# Substitutions in a minibinder for a Frigoribacterium polyketide cyclase

The site on this polyketide cyclase, from an unclassified Frigoribacterium, poses a mixed chemical problem: a binder must cover aliphatic and aromatic side chains while accommodating the arginines and exposed backbone among them. All structures here are computed, and every change in binding is a model's prediction rather than a measurement.

Target sequence: MPLQPVQRNLDLTTSLPPHEVAGRVADFLHELTHRPTTTARTGIVKAGSRLAYRIVGGVMNAGKKRLPMIVSWSITENGSGSGIHLEMKSDEGTYGFATRWHYQAYEQRFTQLERNLQSRFA

Starting binder, a three-helix protein of 69 residues: DEELEKKLVKYFDKQGKKLFDYLVKQGYSDDDIFKEMAKFNLKMAKMFKENYGVDFEGVEELEAFVENN

A model of the two together, with the target as the first chain:
Amino acid sequence: MPLQPVQRNLDLTTSLPPHEVAGRVADFLHELTHRPTTTARTGIVKAGSRLAYRIVGGVMNAGKKRLPMIVSWSITENGSGSGIHLEMKSDEGTYGFATRWHYQAYEQRFTQLERNLQSRFA
Amino acid sequence: DEELEKKLVKYFDKQGKKLFDYLVKQGYSDDDIFKEMAKFNLKMAKMFKENYGVDFEGVEELEAFVENN
């Protein structure tokens, strides 16, 4: 049975200027990827590990931090500050079977990351 | 090593699909398929460690699951 992509879209607004928003998004991406990241106003990065996810799975607690995903973002200037559009999409590849635990793991992780990102603009 | 990880993912998926398709063909329940695939995951983790030195955080949790199911 083919896996269906799990995706989360987030739209935020803030009074902060775009360059400061880019810095906070970069901090979020750094914590997610454990790598130096860009302060570009738009981009795409990968996070997690397809191998670790397969071995320990989405149902093992240790595997949830390693869920493979693609994250894209764009930051726009508006009259009162900035807008942020961010997308997170599952990136497990051609993994051979899906379970409710697979989709649940991604939904839980994406909700956690969404809350984390929102907190940086509170 | 990113190239090694890609090769191991490809190997895992190929062998895992063979087992999964076999279990489906034999009429295993979804729960029993999941349990058998967990045993396969543990076998792969041990083989990858022994042959390539790749360690996985959480293998102990996986091993406990297999022993209890």

Each mutant is compared with the parent sequence, the best design up to that point. Substitutions are always in the binder.

## 1. Glu5 to Met

Glu5, in helix 1, rests on the target's Leu51 and hydrogen bonds to its backbone and to Ser49. In silico, Met should lower affinity sharply. The mutant cannot be placed reliably on the target, perhaps because a thioether is a poor replacement for a carboxylate here.

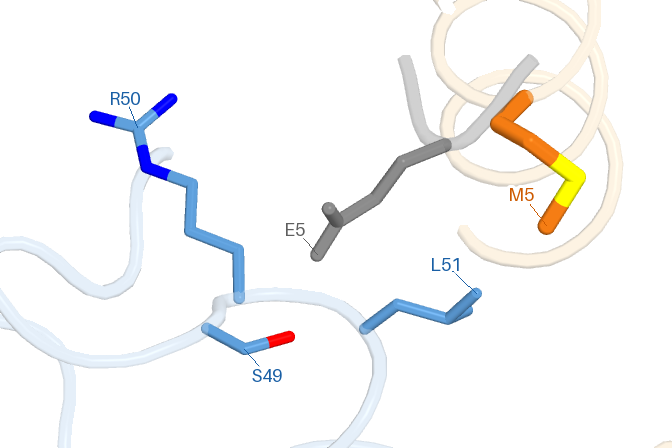
Glu5 to Met, overlaid on the parent's pose, with the old side chain gray, the new one orange and target Ser49, Arg50 and Leu51 blue. Dashes in these pictures mark polar contacts in a single prediction; only those that persist from model to model count as bonds in the text.

## 2. Glu61 to Ala

Glu61, in helix 3, lies against target Met60 and Asn61 and hydrogen bonds to the latter's backbone. The computed effect of Ala on binding is essentially flat, and Glu stays. Ala only grazes Met60, suggesting that the lost contacts contribute little.

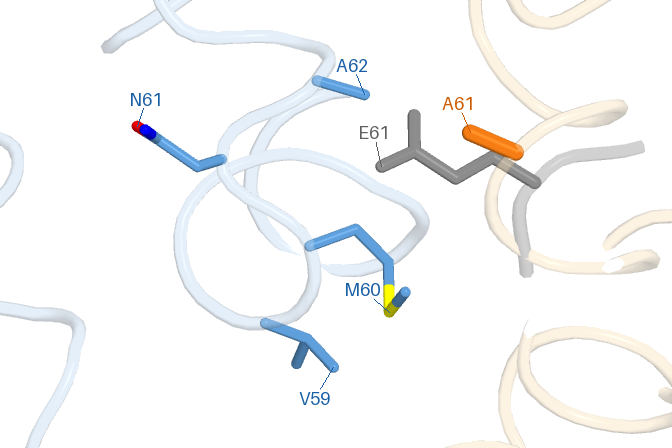
Glu61 to Ala beside target Val59, Met60, Asn61 and Ala62.

## 3. Phe12 to Tyr

Phe12, in helix 1, covers target Arg54 and Ile55. Against the parent sequence, Tyr is predicted to give a better binder, and it is carried forward. The ring keeps its partners, reaches target Phe97 and hydrogen bonds to the Arg54 backbone. Binder Lys17 also meets Phe97, while binder Ala45 leaves Ile55. The hydroxyl probably helps by satisfying a backbone group without sacrificing aromatic packing.

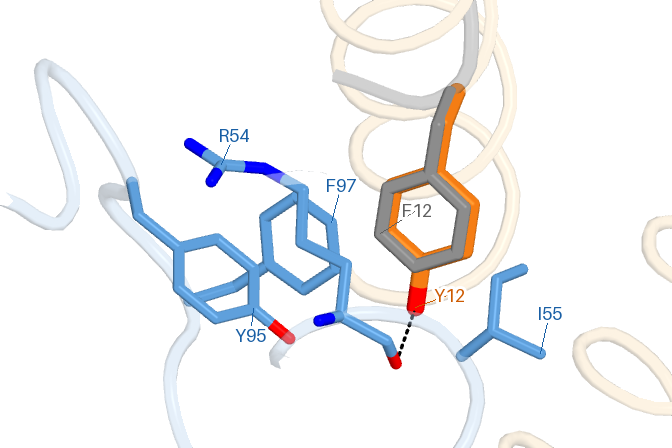
Phe12 to Tyr among target Arg54, Ile55, Tyr95 and Phe97.

## 4. Glu5 to Gln

In the current parent, Glu5 touches target Leu51 and hydrogen bonds to Ser49 and the backbone of Arg50 and Leu51. Once Gln is introduced, predicted binding becomes far weaker. No dependable pose emerges. Gln preserves the size of Glu, so this result and the Met mutant together point to the negative charge, which may suit the start of a target helix.

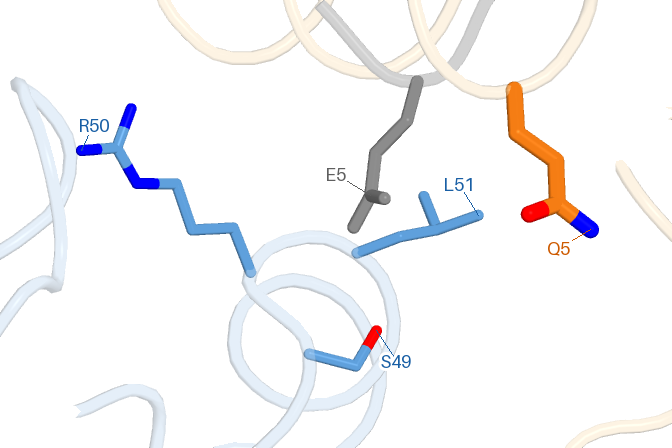
Glu5 to Gln near target Ser49, Arg50 and Leu51.

## 5. Phe34 to Lys

Phe34, in helix 2, contacts target Val59, Thr99 and Trp101. In silico, Lys should raise affinity, and this mutant becomes the parent sequence. Lys retains Val59 and Trp101, while binder Phe20 gains target Ala98 and binder Ile33 gains Trp101. Binder Glu5 loses its bond to the target's Leu51 backbone. A flexible chain may let its neighbours settle closer, and its amine could interact favorably with the indole.

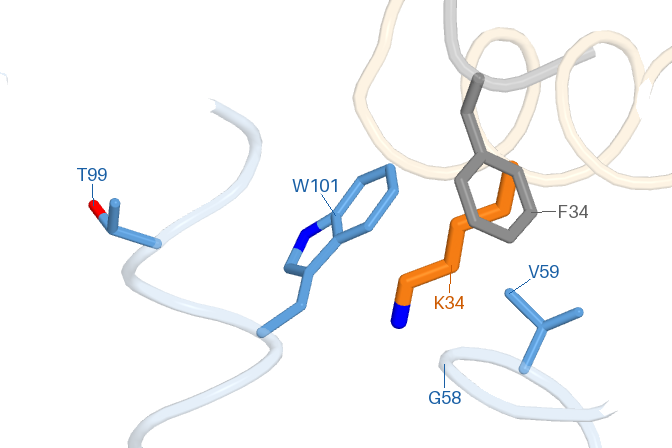
Phe34 to Lys with target Gly58, Val59, Thr99 and Trp101.

## 6. Glu5 to Gln, Asp13 to Thr and Gly58 to Trp

Glu5 contacts target Ser49 and Leu51, Asp13 in helix 1 forms a salt bridge with target Arg54, and Gly58, in a loop, brushes target Val56. The computed outcome is strongly negative for binding. The model finds no convincing arrangement of the complex. Gln5 was already damaging alone, so the effects of the other substitutions cannot be read.

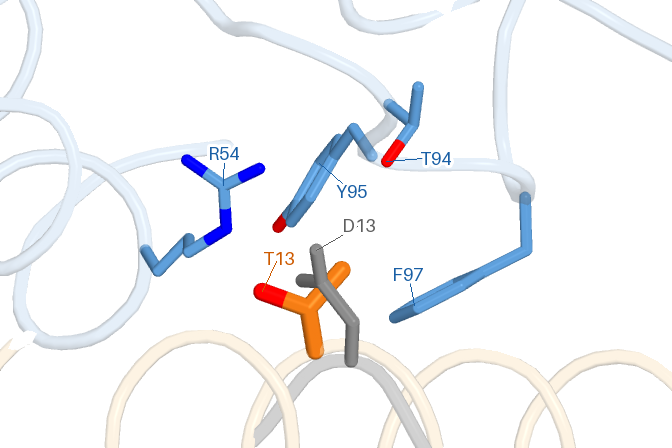
Asp13 to Thr, overlaid on the parent's pose, with target Arg54, Thr94, Tyr95 and Phe97.

## 7. Val54 to Tyr

The binder's Val54, in a loop, makes only marginal contact with target Leu51. Against the parent sequence, Tyr is predicted to give a poorer binder. The ring does pack on Leu51, and binder Phe20 shifts from target Ala98 to Thr99. These contacts do not clearly explain the loss.

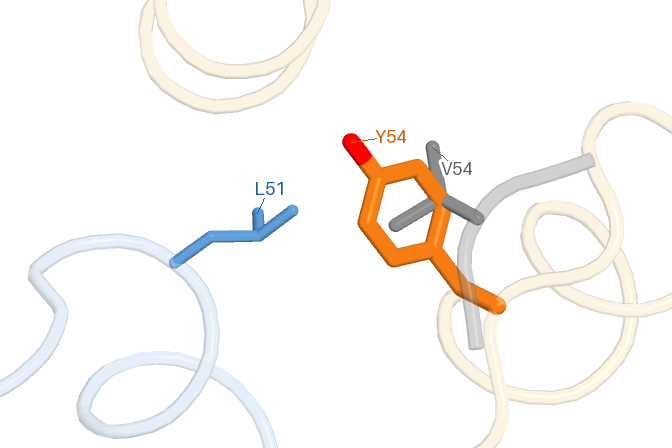
Val54 to Tyr next to target Leu51.

## 8. Phe20 to Tyr

Phe20, in helix 1, nestles against target Phe97, Ala98 and Trp101. With Tyr introduced, the modelled complex becomes weaker. Only the Phe97 contact remains at this position, although binder Glu5 and Glu61 gain contacts elsewhere. In this setting the hydroxyl finds no target partner and may displace the ring.

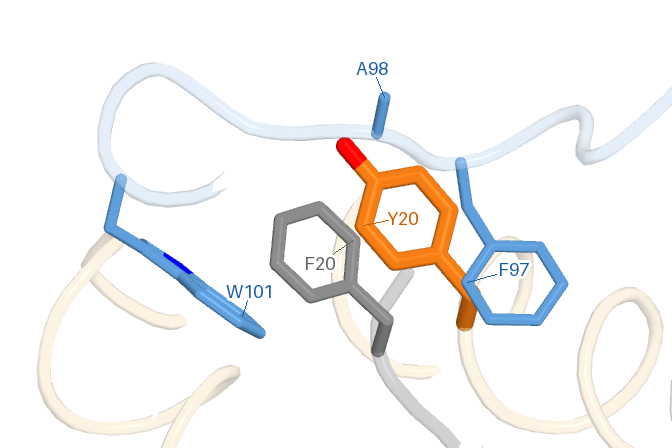
Phe20 to Tyr facing target Phe97, Ala98 and Trp101.

## 9. Glu5 to Asp, Phe20 to His and Phe48 to Trp

Glu5 and Phe20 have the partners described above, and Phe48, in helix 2, covers target Leu51 and Ile55. In silico, the combination should greatly lower affinity. Asp5 scarcely reaches Leu51, His20 keeps only target Phe97, and Trp48 retains the old contacts. Binder Tyr12 also loses its hold on target Arg54. The shorter acid may lack reach, but no single substitution can be blamed.

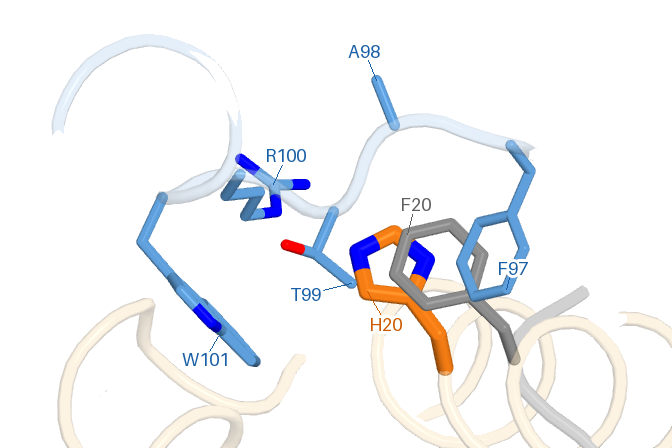
Phe20 to His alongside target Phe97, Ala98, Thr99, Arg100 and Trp101.

## 10. Lys17 to Leu

Lys17, in helix 1, lies on target Phe97. The computed effect of Leu on binding is strongly negative. Leu still touches Phe97, but binder Phe20 loses target Ala98 and binder Ile33 loses target Trp101, while binder Glu5 gains backbone hydrogen bonds. The branched side chain may seat this loop less well, though such small shifts hardly account for the size of the drop.

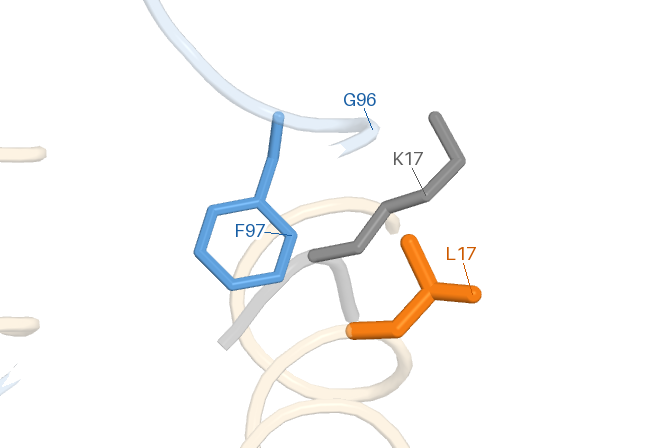
Lys17 to Leu beside target Gly96 and Phe97.

## 11. Asp30 to Ser, Ile33 to Gly and Glu57 to Gln

Asp30 and Ile33, in helix 2, both contact target Trp101, and Glu57, in a loop, skims target Val56. Against the parent sequence, this mutant is predicted to bind less well. Ser30 hardly meets Trp101, Gly33 has no stable contact, and Gln57 stays peripheral. Binder Lys17 also leaves target Phe97. Uncovering the indole and placing Gly in a helix are plausible costs, but neither is isolated.

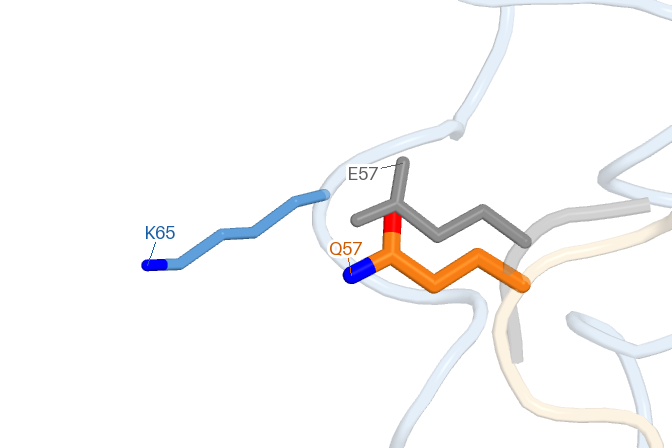
Glu57 to Gln near target Lys65.

## 12. Val9 to Glu

Val9, in helix 1, sits against target Arg50, Leu51 and Arg54. Once Glu is introduced, predicted binding becomes weaker. Glu forms salt bridges with the arginines but leaves Leu51. Binder Glu5 loses target Ser49, and binder Ile33 loses target Trp101. Here, exposed ion pairs apparently fail to repay the lost packing.

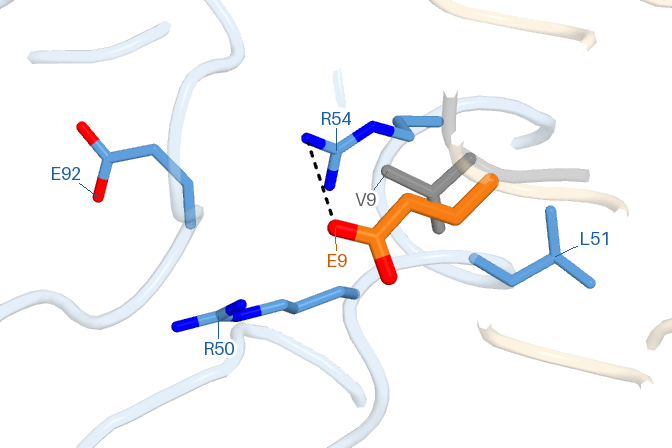
Val9 to Glu among target Arg50, Leu51, Arg54 and Glu92.

## 13. Asp13 to Gln

Asp13 packs against target Arg54 and pairs with its charge. In silico, Gln should lower affinity severely. The binder no longer adopts a well-defined position, which suggests that this salt bridge helps set the register of helix 1.

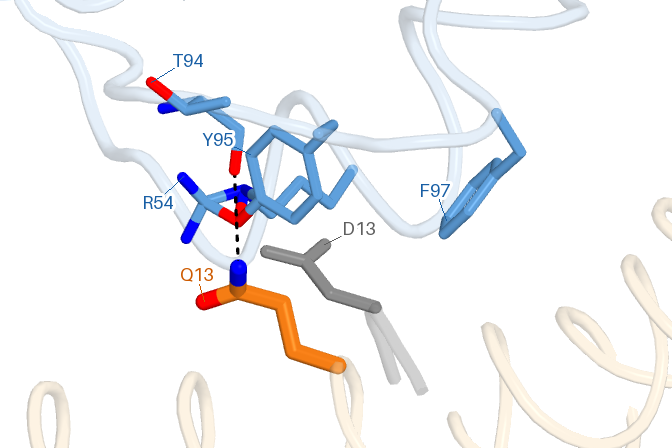
Asp13 to Gln with target Arg54, Thr94, Tyr95 and Phe97.

## 14. Leu8 to Glu

Leu8, in helix 1, makes a nonpolar contact with target Leu51. The computed outcome for Glu is markedly negative for binding. The contact persists, while binder Phe20 loses target Ala98. The likely cost is placing a carboxylate against a hydrocarbon surface that cannot replace its water.

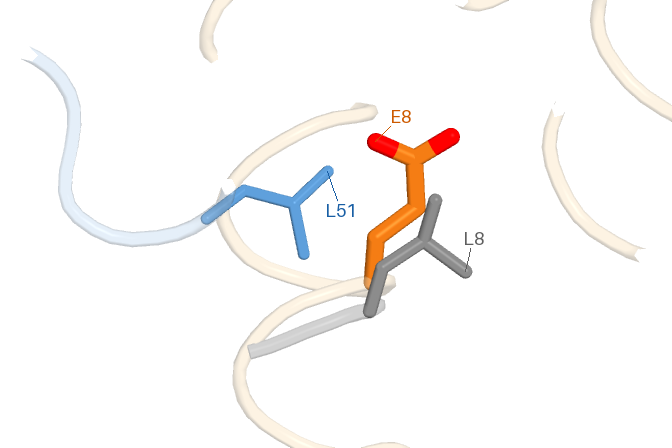
Leu8 to Glu against target Leu51.

## 15. Val9 to Glu, Phe20 to Tyr and Asp30 to Glu

Val9 touches target Arg50, Leu51 and Arg54, Phe20 touches target Phe97, Ala98 and Trp101, and Asp30 also meets Trp101. Against the parent sequence, the combination is predicted to give a better binder, and all three substitutions are carried forward.

Glu9 now keeps Leu51 and packs on the arginines without salt bridges. Tyr20 contacts target Phe97, Thr99 and Trp101 and hydrogen bonds to the Arg100 backbone, while Glu30 makes only light contact. Binder Asp13 gains a bond to the target's Gly96 backbone, binder Met37 moves from Phe97 to Trp101, and binder Glu5 releases target Ser49. Glu9 and Tyr20 were each unfavorable alone, so the gain may reflect a joint reseating. Glu30 is never tested separately.

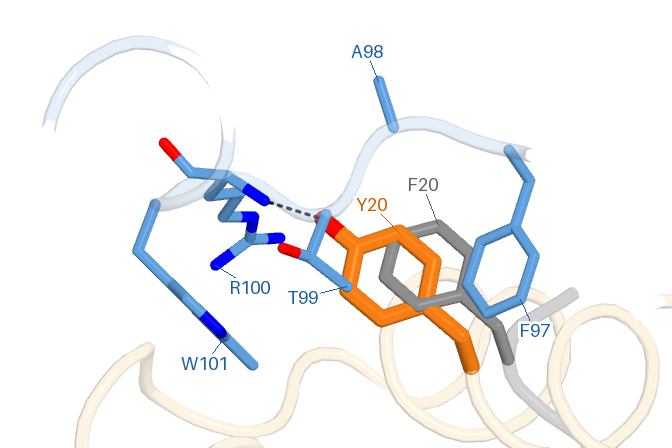
Phe20 to Tyr with target Phe97, Ala98, Thr99, Arg100 and Trp101.

## 16. Glu5 to Ser, Glu30 to Gln and Phe65 to Ile

Glu5 rests on target Leu51, Glu30 lightly touches target Arg100, Trp101 and Gln104, and Phe65, in helix 3, covers target Val59 and Met60. Once these substitutions are introduced, predicted binding becomes far weaker. No trustworthy pose remains. The result matches earlier losses at position 5, although the other changes may contribute.

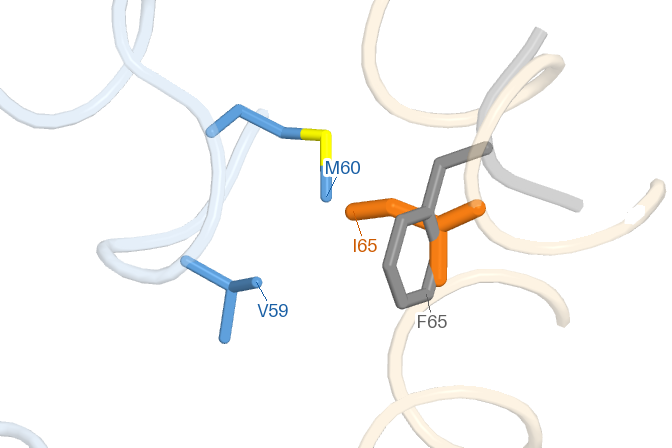
Phe65 to Ile, overlaid on the parent's pose, with target Val59 and Met60.

## What the predictions favor

The best design is mutant 15, which carries Glu9, Tyr12, Tyr20, Glu30 and Lys34. Its interface is modelled with confidence, and it is predicted to bind far better than the starting design.

Final sequence: DEELEKKLEKYYDKQGKKLYDYLVKQGYSEDDIKKEMAKFNLKMAKMFKENYGVDFEGVEELEAFVENN

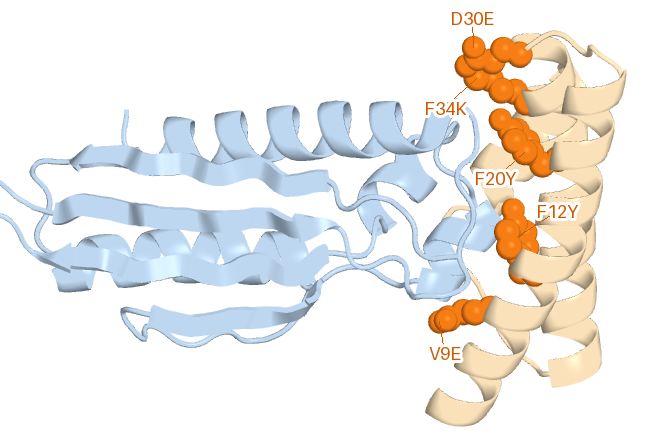
The final complex, with the target pale blue, the binder pale orange and side chains that differ from the start as orange spheres.

Along the target's Arg50 to Ile55 helix, the predictions favor Glu at binder position 5, nonpolar Leu at 8, Tyr at 12 to combine packing with a backbone hydrogen bond, and Asp at 13 to pair with Arg54. Every mutant lacking Glu5 fares far worse, although its bond to target Ser49 is absent from the final model. Binder Asn41, Phe48 and Phe56 also engage this helix, but none is varied alone.

Around target Phe97 and Trp101, the predictions favor Lys at binder positions 17 and 34 and an aromatic ring at 20, with binder Ile33 and Met37 flanking the indole. Tyr20 and Glu9 are supported only in combination with each other and Glu30. Helix 3 covers target Val59 and Met60, where the binder's Glu61 side chain appears dispensable.

The changes to avoid are neutralizing binder position 5 or 13, putting an acid at 8, and assuming that a larger or greasier side chain, such as Tyr54 or Leu17, will improve predicted binding.